The target, ferrous iron transport protein A from Clostridia: MVDNDFHIYIKGDGHMNILDLKSGEMGFIKDINGDKKLSKRLLALGCIEGTSVTVKTSAPLGDPIIINVRGFDLAIRKKDAKNITLKED

The starting design, a 66-residue minibinder: SIEEIVRRVVSAAKKYKESGLSEKAKEYVRETAIAVARNLRDPRLAAQNADVLIDKVEEEAEEANQ

Co-folded model of the target and the binder:
Amino acid sequence: MVDNDFHIYIKGDGHMNILDLKSGEMGFIKDINGDKKLSKRLLALGCIEGTSVTVKTSAPLGDPIIINVRGFDLAIRKKDAKNITLKED
Amino acid sequence: SIEEIVRRVVSAAKKYKESGLSEKAKEYVRETAIAVARNLRDPRLAAQNADVLIDKVEEEAEEANQ
């Protein structure tokens, strides 16, 4: 129903993506909207909607970032990471 | 091997250090080598991760040479 307790900190395009996570924070994949190369890498590791993802490095390490999904550490370019949207609840 | 993958990243960093990279780009290359070392659990993934990191370093070097 109305389940928005205001994520008043993040108000960008209405979607959270992996870049919104701080180092050590976890989220759940909602959608992978990037190109086929990105989708193929994630599917090969069994990553789909609902898969948890943890950011292992944060700024100022820059681009790319390192994320963990299903126990695998992956280097992801920032331009690709923003295409991996996260569930808000 | 994992050692070979780390060597590739370090070698790429040294190559572009001599090309006049900015101090920020040098720091980025060093952090790239550290990130590869953190991915040593799966050599196949480490190679893919290294390719991503090396591609970024090469982009920075090409931009710095413009």
């Amino acid at each position: 129903m109305v389940d928005n307790d205001f994520h008043i900190y993040i108000k960008g395009d209405g979607h959270m993506n992996i870049l919104d996570l701080k180092s050590g924070e976890m989220g759940f994949i909602k959608d992978i909207n990037g190109d086929k190369k990105l989708s193929k890498r994630l599917l090969a590791l069994g990553c789909i909607e609902g898969t948890s993802v943890t950011v292992k490095t944060s700024a100022p390490l820059g681009d790319p970032i390192i994320i963990n999904v299903r126990g695998f550490d992956l280097a992801i370019r920032k331009k690709d990471a923003k295409n991996i949207t996260l569930k808000e609840d | 091997s994992i050692e070979e993958i780390v060597r590739r990243v370090v070698s790429a960093a040294k190559k572009y250090k001599e090309s006049g990279l900015s101090e920020k780009a040098k720091e980025y290359v060093r952090e790239t080598a550290i990130a590869v070392a953190r991915n040593l659990r799966d050599p196949r993934l480490a190679a893919q991760n290294a390719d991503v990191l090396i591609d970024k370093v090469e982009e920075e070097a090409e931009e710095a040479n413009q």

The site centered on target strands bearing T57, S58, I66 and the stretch F72 to I76. Target loops added A59 to P64 and R77, and helical residues R41 and L45 bordered the site. All structures and binding changes described here were predicted by computation, not observed in experiments.

The binder began with two helices on this surface. From helix 2, Y28 lay against the target's L61 to P64 loop, A35 against target I66 and N39 against target D73. From helix 3, L45 and V52 made largely nonpolar contacts, N49 hydrogen-bonded to the target backbone, and K56 and E59 formed salt bridges with target D63 and R77, respectively. This design served as the current lead until a mutant surpassed it. Residues below are the binder's unless marked as the target's.

The first mutant, Y28F/R38W/L45V/V52M, reduced predicted binding. Y28 had hydrogen-bonded to the backbone of target D63, and phenylalanine lacks its hydroxyl. Valine shortened the side chain facing target L45 and F72, while methionine lengthened the one facing target P64 and A75. No reliable bound structure emerged, so the new contacts were unknown.

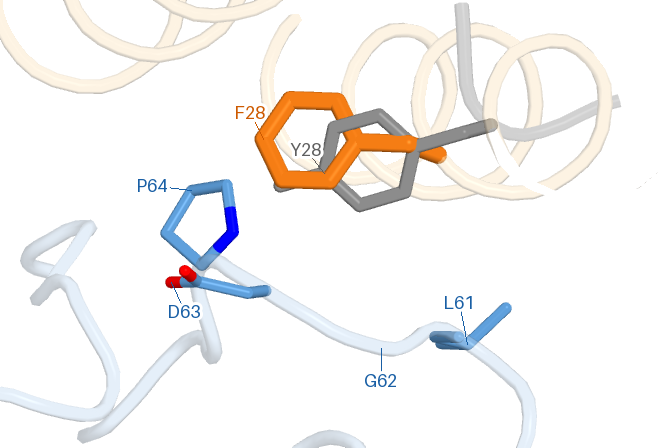
Y28F overlaid on the earlier pose beside target L61 to P64, with the old side chain gray, the new one orange and target residues blue. Only one of the repeated predictions is pictured each time, with dashes for its possible hydrogen bonds; some don't hold up in repeat predictions, and the text doesn't count them.

Q48D/N49W was computed to be unfavorable. Q48 had only grazed target R41, whereas N49 had hydrogen-bonded to that arginine and to the backbone of target D73 and A75. The mutant could not be placed with confidence, but a bulky indole seemed a poor substitute for a small amide that can both donate and accept hydrogen bonds.

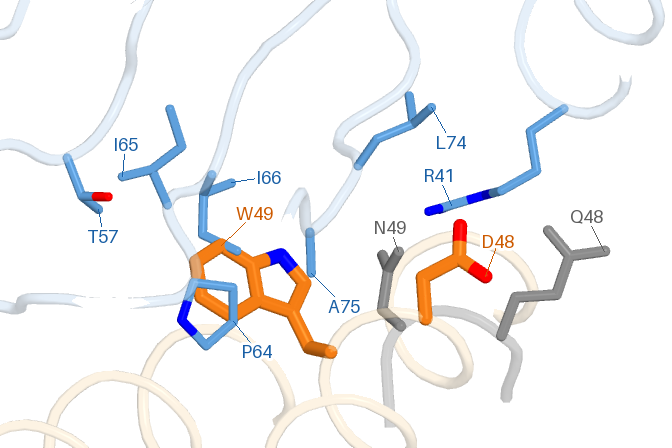
N49W and Q48D overlaid on the earlier pose, near target R41, I66, L74 and A75.

L45Y/N49F/K56R was predicted to impair binding. Phenylalanine removed the amide at 49, tyrosine brought a larger, more polar group to the position facing target L45 and F72, and arginine kept the charge at 56 in a different shape. Lost backbone hydrogen bonds were a plausible cause, although the binding geometry was uncertain.

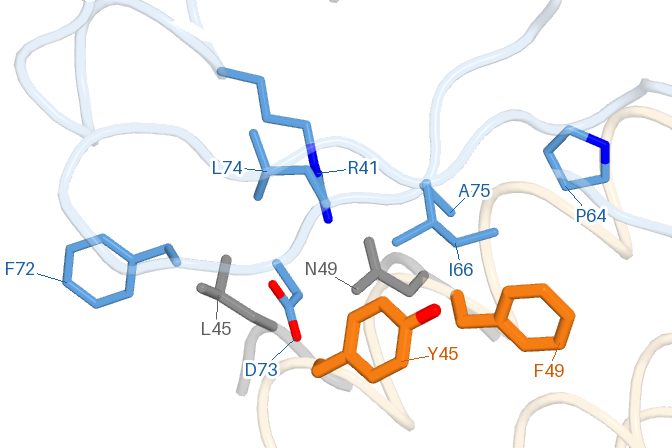
N49F and L45Y with target R41 and F72 to A75.

Predicted binding fell with R41H/N49F/V52F/L53W. Binder R41 and L53 had made little or no contact, but N49 and V52 had both rested on target A75. Large aromatic rings along this face of helix 3 may have held it away from the strand; there was no dependable complex in which to check.

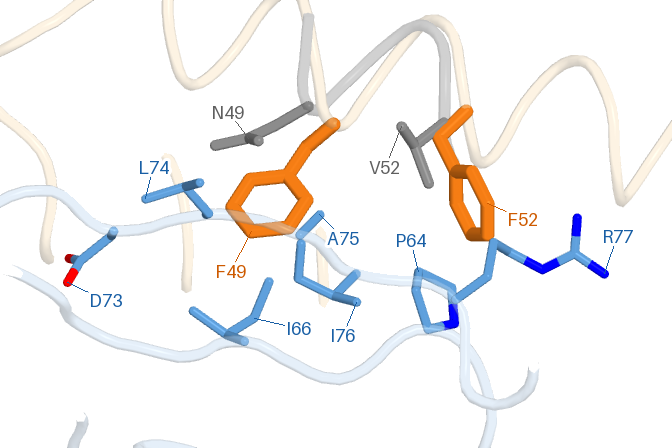
N49F and V52F superimposed on the earlier pose, with target P64 and D73 to R77.

N39H/R41E/Q48V/E59V was predicted to be damaging. Valine could not replace the salt bridge from E59 to target R77, and histidine altered the residue resting on target D73. The other changes concerned glancing contacts. With the mutant's placement unresolved, these effects could not be separated.

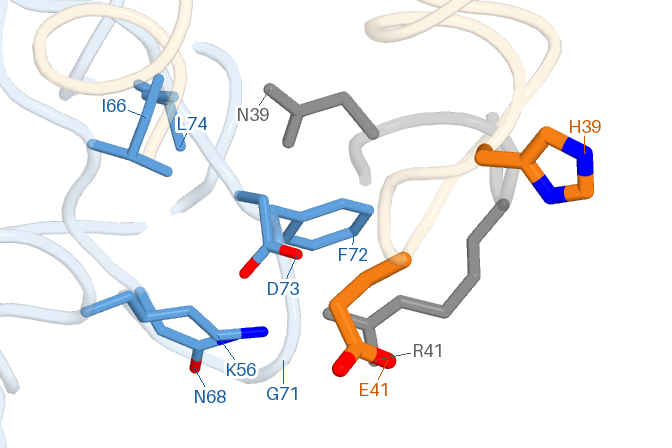
N39H and R41E overlaid on the earlier pose, near target G71, F72 and D73.

Y28I/R38Q left predicted binding essentially unchanged. Isoleucine gave up the tyrosine's loop packing and backbone hydrogen bond and merely brushed target L61. Q38 lost a faint contact with target T57, and binder L45 traded target L45 for target L74. The tyrosine thus appeared dispensable in this setting, despite its extensive contacts. The starting design remained the current lead.

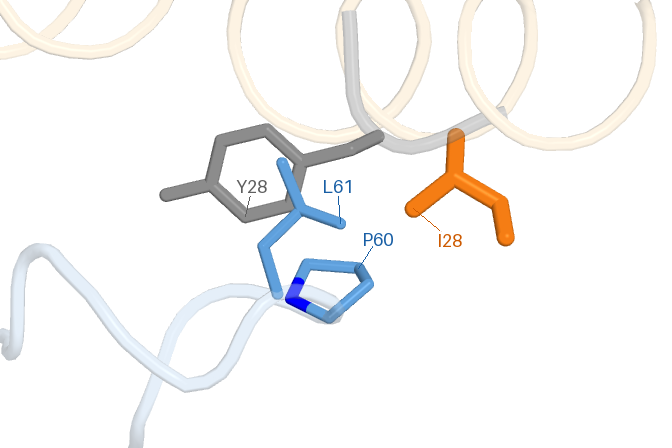
Y28I near target P60 and L61, with the old binder overlaid on the new pose.

For N39H/L53E/K56L, predicted binding was reduced. K56 had lain along target P64 and paired with target D63. Leucine removed that salt bridge, and E53 added negative charge to the same helix. Any relief from the like charges of K56 and target R77 apparently did not compensate, and no convincing complex was obtained.

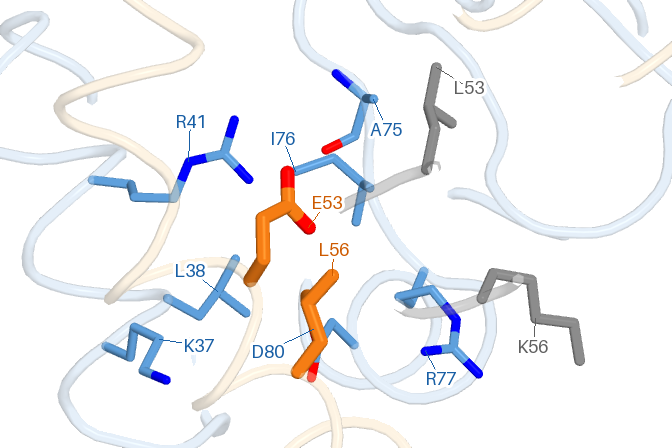
K56L and L53E superimposed on the earlier pose, with target K37, R41, A75 and R77.

The computed effect of Y28H/A35Y/L53D/E59F was unfavorable. A tyrosine may have been too large where A35 had met target I66, and phenylalanine at 59 had no charge to offer target R77. Both explanations remained guesses, since the mutant had no well-defined bound position.

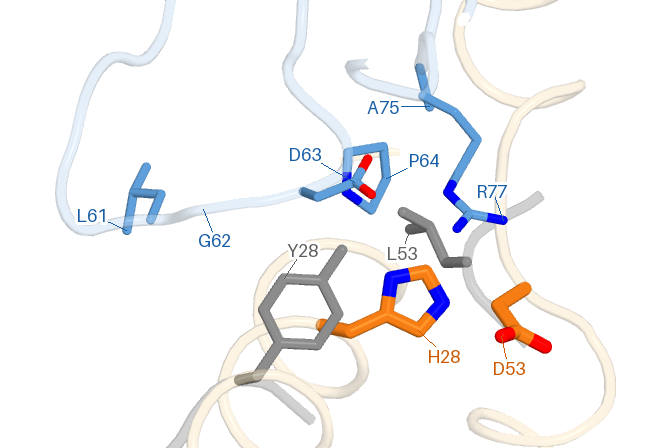
Y28H and L53D overlaid on the earlier pose, beside target L61 to P64, A75 and R77.

Y28E/N39H/D42W/V52W impaired predicted binding. Glutamate put an acid at a position next to target D63, and tryptophan demanded far more room than V52 had occupied among target P64, A75 and R77. Repulsion and crowding were both possible, but the new contacts could not be established.

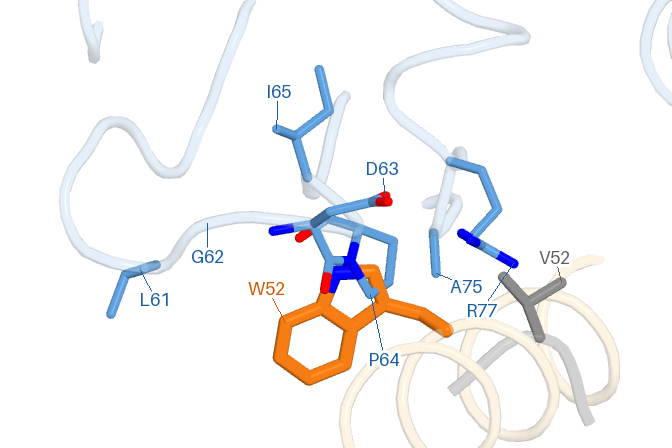
V52W superimposed on the earlier pose, near target P64, A75 and R77.

Y28F/E31R/D42S/E59A was computed to be unfavorable. E31 had held no steady contact and D42 had only skimmed target F72, so the clearest chemical losses were the hydroxyl at 28 and the acid paired with target R77. The modelled complex was too uncertain to show what R31 did.

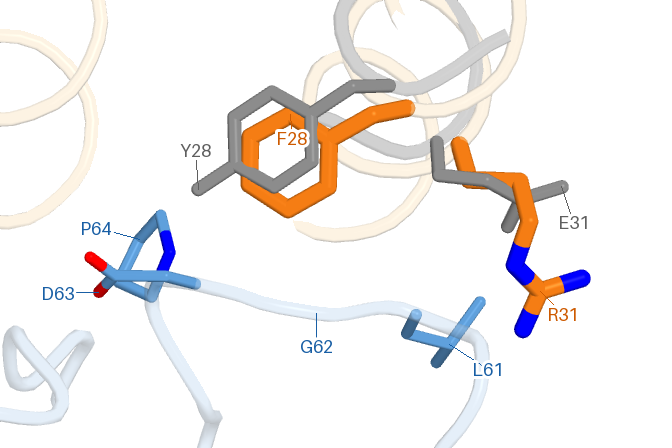
Y28F and E31R overlaid on the earlier pose, beside target L61 to P64.

With Y28F/D42I/L45Y/E59D, predicted binding was reduced. Aspartate kept the charge at 59 but had less reach toward target R77, and tyrosine may have fitted poorly where leucine had met target L45 and F72. No trustworthy pose was available to test either idea.

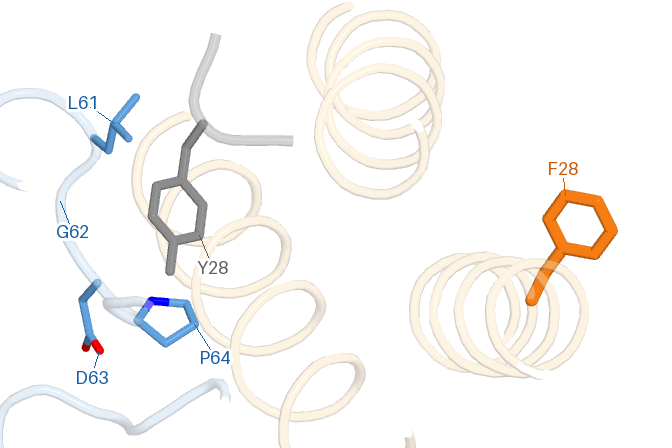
Y28F superimposed on the earlier pose, with target L61, G62, D63 and P64.

E31F/N39S/R41P/D42N greatly improved predicted binding. Where E31 had lacked a steady partner, F31 packed against target T57, S58, A59, P60 and I66, and nearby E27 gained contact with target P60. S39 and N42 touched the target only lightly, and P41 had no lasting contact. Meanwhile Y28 lost its packing and hydrogen bond with target D63, and binder L45 left target L45.

Covering a largely nonpolar patch with an aromatic ring was the likeliest source of the gain, though proline may also have stiffened the binder's loop, and no change was tested alone. All four were carried forward in the current lead.

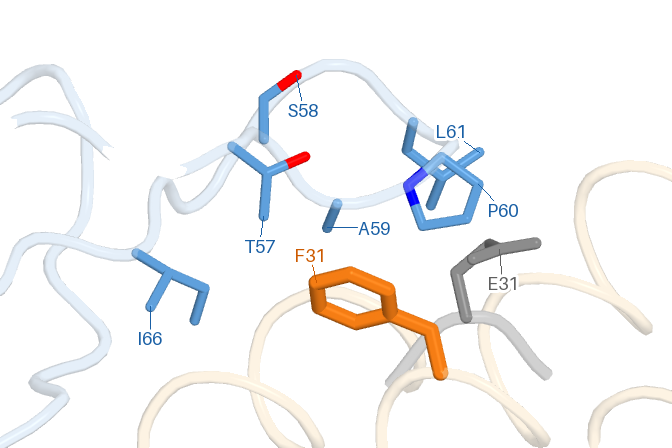
E31F with target T57 to L61 and I66.

F31Y/K56E/E59L was predicted to be severely damaging. It added a hydroxyl to the ring lying against target P60 and I66, reversed the charge facing target D63, and removed the partner of target R77. No reliable pose remained. Losing the salt bridges could have explained the result, so tyrosine at 31 could not be judged separately.

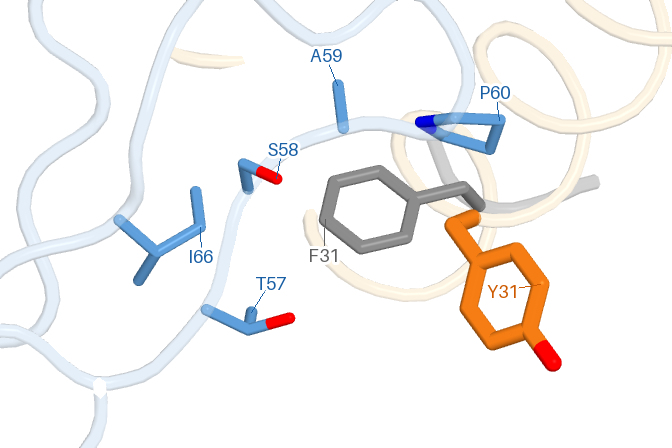
F31Y overlaid on the earlier pose, with target T57 to P60 and I66.

K14Q/V57L was predicted to be advantageous. Neither position 14 in helix 1 nor position 57 in helix 3 touched the target steadily, before or after, so the contacts did not explain the gain. An effect on the binder's own helices was possible. Both changes joined the current lead.

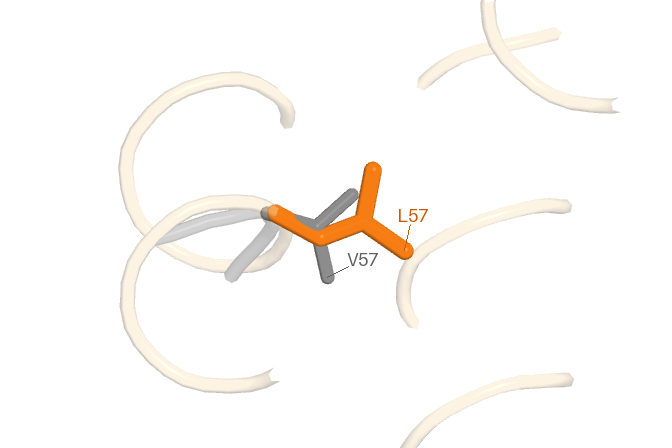
V57L, with no target residue near enough to be drawn.

R38Q/L53V sharply reduced predicted binding. In the current lead, L53 had come to rest on target P64 and A75, which the shorter valine scarcely reached. Q38 removed a like-charge approach to target K56 and touched target D73. Y28 regained its hydrogen bond to the backbone of target D63 but lost target A59 and P60, and K24 also lost target P60. Because R38Q had earlier been part of a tolerated pair, suspicion fell on L53V, although the background had since changed.

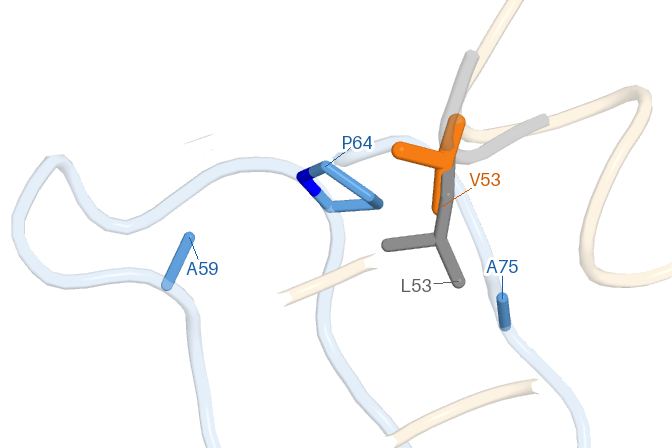
L53V with target A59, P64 and A75.

Y28I/F31I/Q48W/N49H was computed to be strongly unfavorable. The binder shifted, and W48 spread across target L38, R41, L42, L45, L74 and I76, while D51 formed a salt bridge with target R41. On the other side, I28 had no steady contact, I31 kept only target I66, and K24 and E27 left target P60. H49 retained the backbone hydrogen bond to target A75 but lost those to target D73 and R41. A broad new contact at the target's helix apparently could not make up for the weaker hold on its loop and strand.

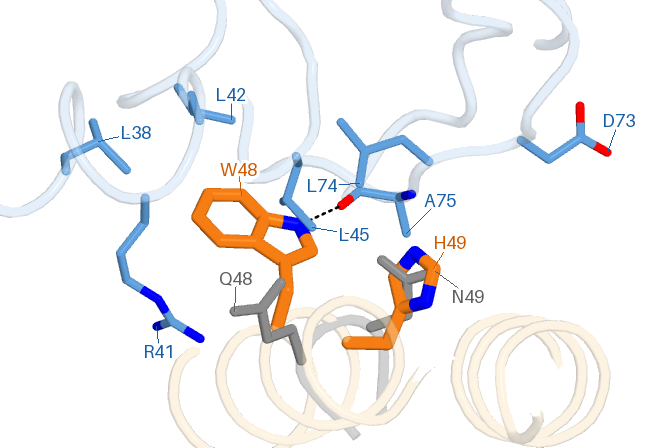
Q48W and N49H with target L38, R41, L42, L45 and D73 to A75.

L45T/N49D/V52Q/K56E was predicted to impair binding severely. Polar groups replaced the hydrocarbon of L45, which had lain on target F72 and L74, and of V52, which had lain on target P64 and A75 to R77. An aspartate side chain at 49 could not donate hydrogen bonds, and E56 put an acid where target D63 had met a base. Any of these might have contributed, and the mutant had no credible bound arrangement.

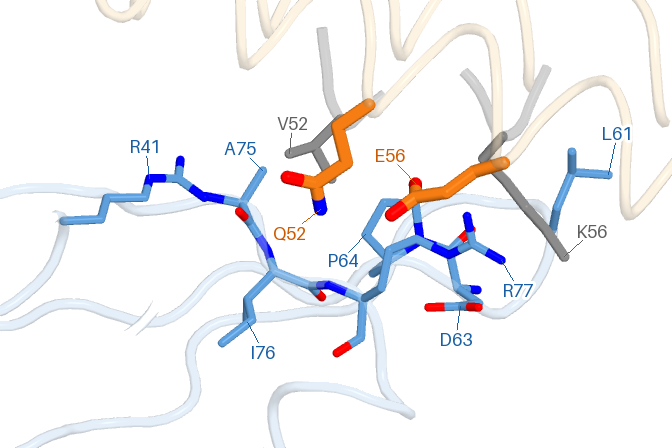
K56E and V52Q overlaid on the earlier pose, near target D63, P64, A75 and R77.

Predicted binding improved with Y16L/K26R/A35V. By this stage A35 only grazed target I66, and valine packed against it, suggesting that a modest increase in nonpolar bulk filled a gap. L16 and R26 made no steady target contact, though indirect contributions could not be excluded. The gain came despite the loss of hydrogen bonds from Q48 and N49 to target R41, and of the contact between K24 and target P60. All three changes entered the current lead.

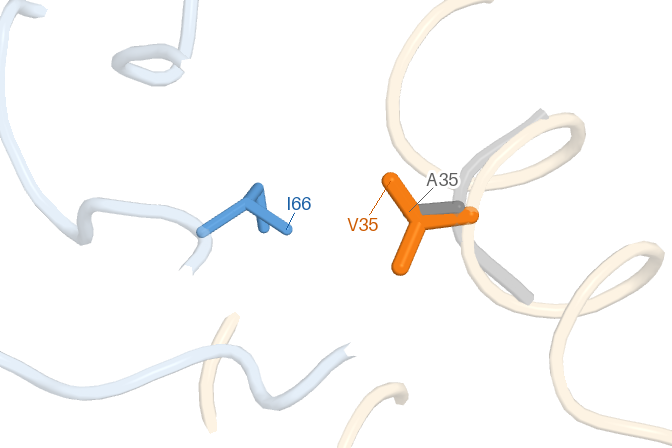
A35V beside target I66.

V35A/P43L/N49I greatly reduced predicted binding. It shortened the side chain on target I66 again and replaced the amide bonded to the backbone of target D73 and A75 with hydrocarbon. P43 had made no steady contact, so those losses were the more likely causes, but the mutant could not be positioned reliably.

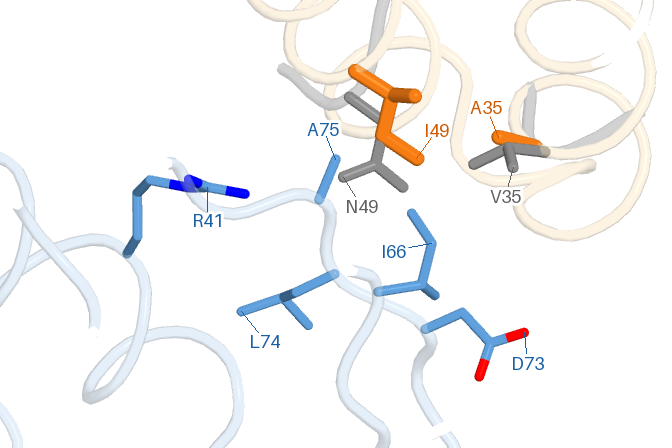
N49I and V35A superimposed on the earlier pose, with target R41, I66 and D73 to A75.

The best design overall therefore carried K14Q/Y16L/K26R/E31F/A35V/N39S/R41P/D42N/V57L. Its predicted binding was far better than that of the starting design, and its interface was modelled with confidence.

Its sequence: SIEEIVRRVVSAAQKLKESGLSEKAREYVRFTAIVVARSLPNPRLAAQNADVLIDKLEEEAEEANQ

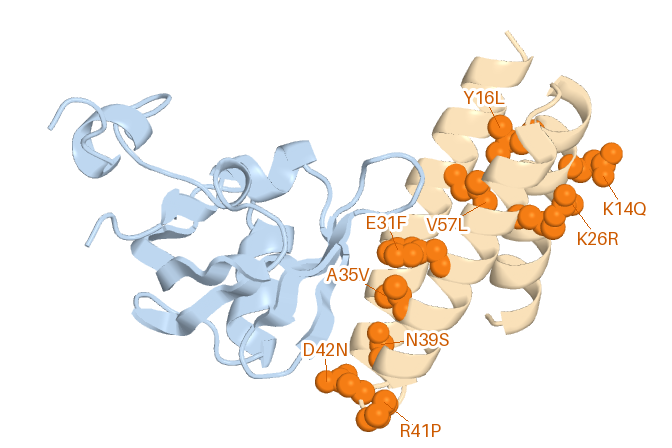
The whole final complex, with the target pale blue, the binder pale orange and side chains that differ from the start as orange spheres.

On helix 2, the predictions favored nonpolar coverage of target T57 to P60 and I66, with phenylalanine at 31 and a compact valine at 35. E27 and Y28 extended the contact over target P60, although tyrosine at 28 had been replaceable in the starting design.

On helix 3, they favored a small amide, N49, hydrogen-bonded to the backbone of target D73 and A75; every mutant that replaced it fared worse. Aliphatic side chains surrounded it, with L45 on target F72 and L74, and V52 and L53 on target P64 and A75. Farther along, the preferred residues were lysine at 56, beside target D63, and glutamate at 59, paired with target R77.

The predictions disfavored mutants with bulky or polar replacements at 45 and 52, a shorter side chain at 53, or lost charges at 56 and 59, as well as one that gained the target's helix at the expense of its P60 loop. Since changes always came in groups, each preference was an inference. Together they pointed to a binder that kept its hydrogen bonds to the target strand and covered the neighboring nonpolar surface with closely fitting side chains.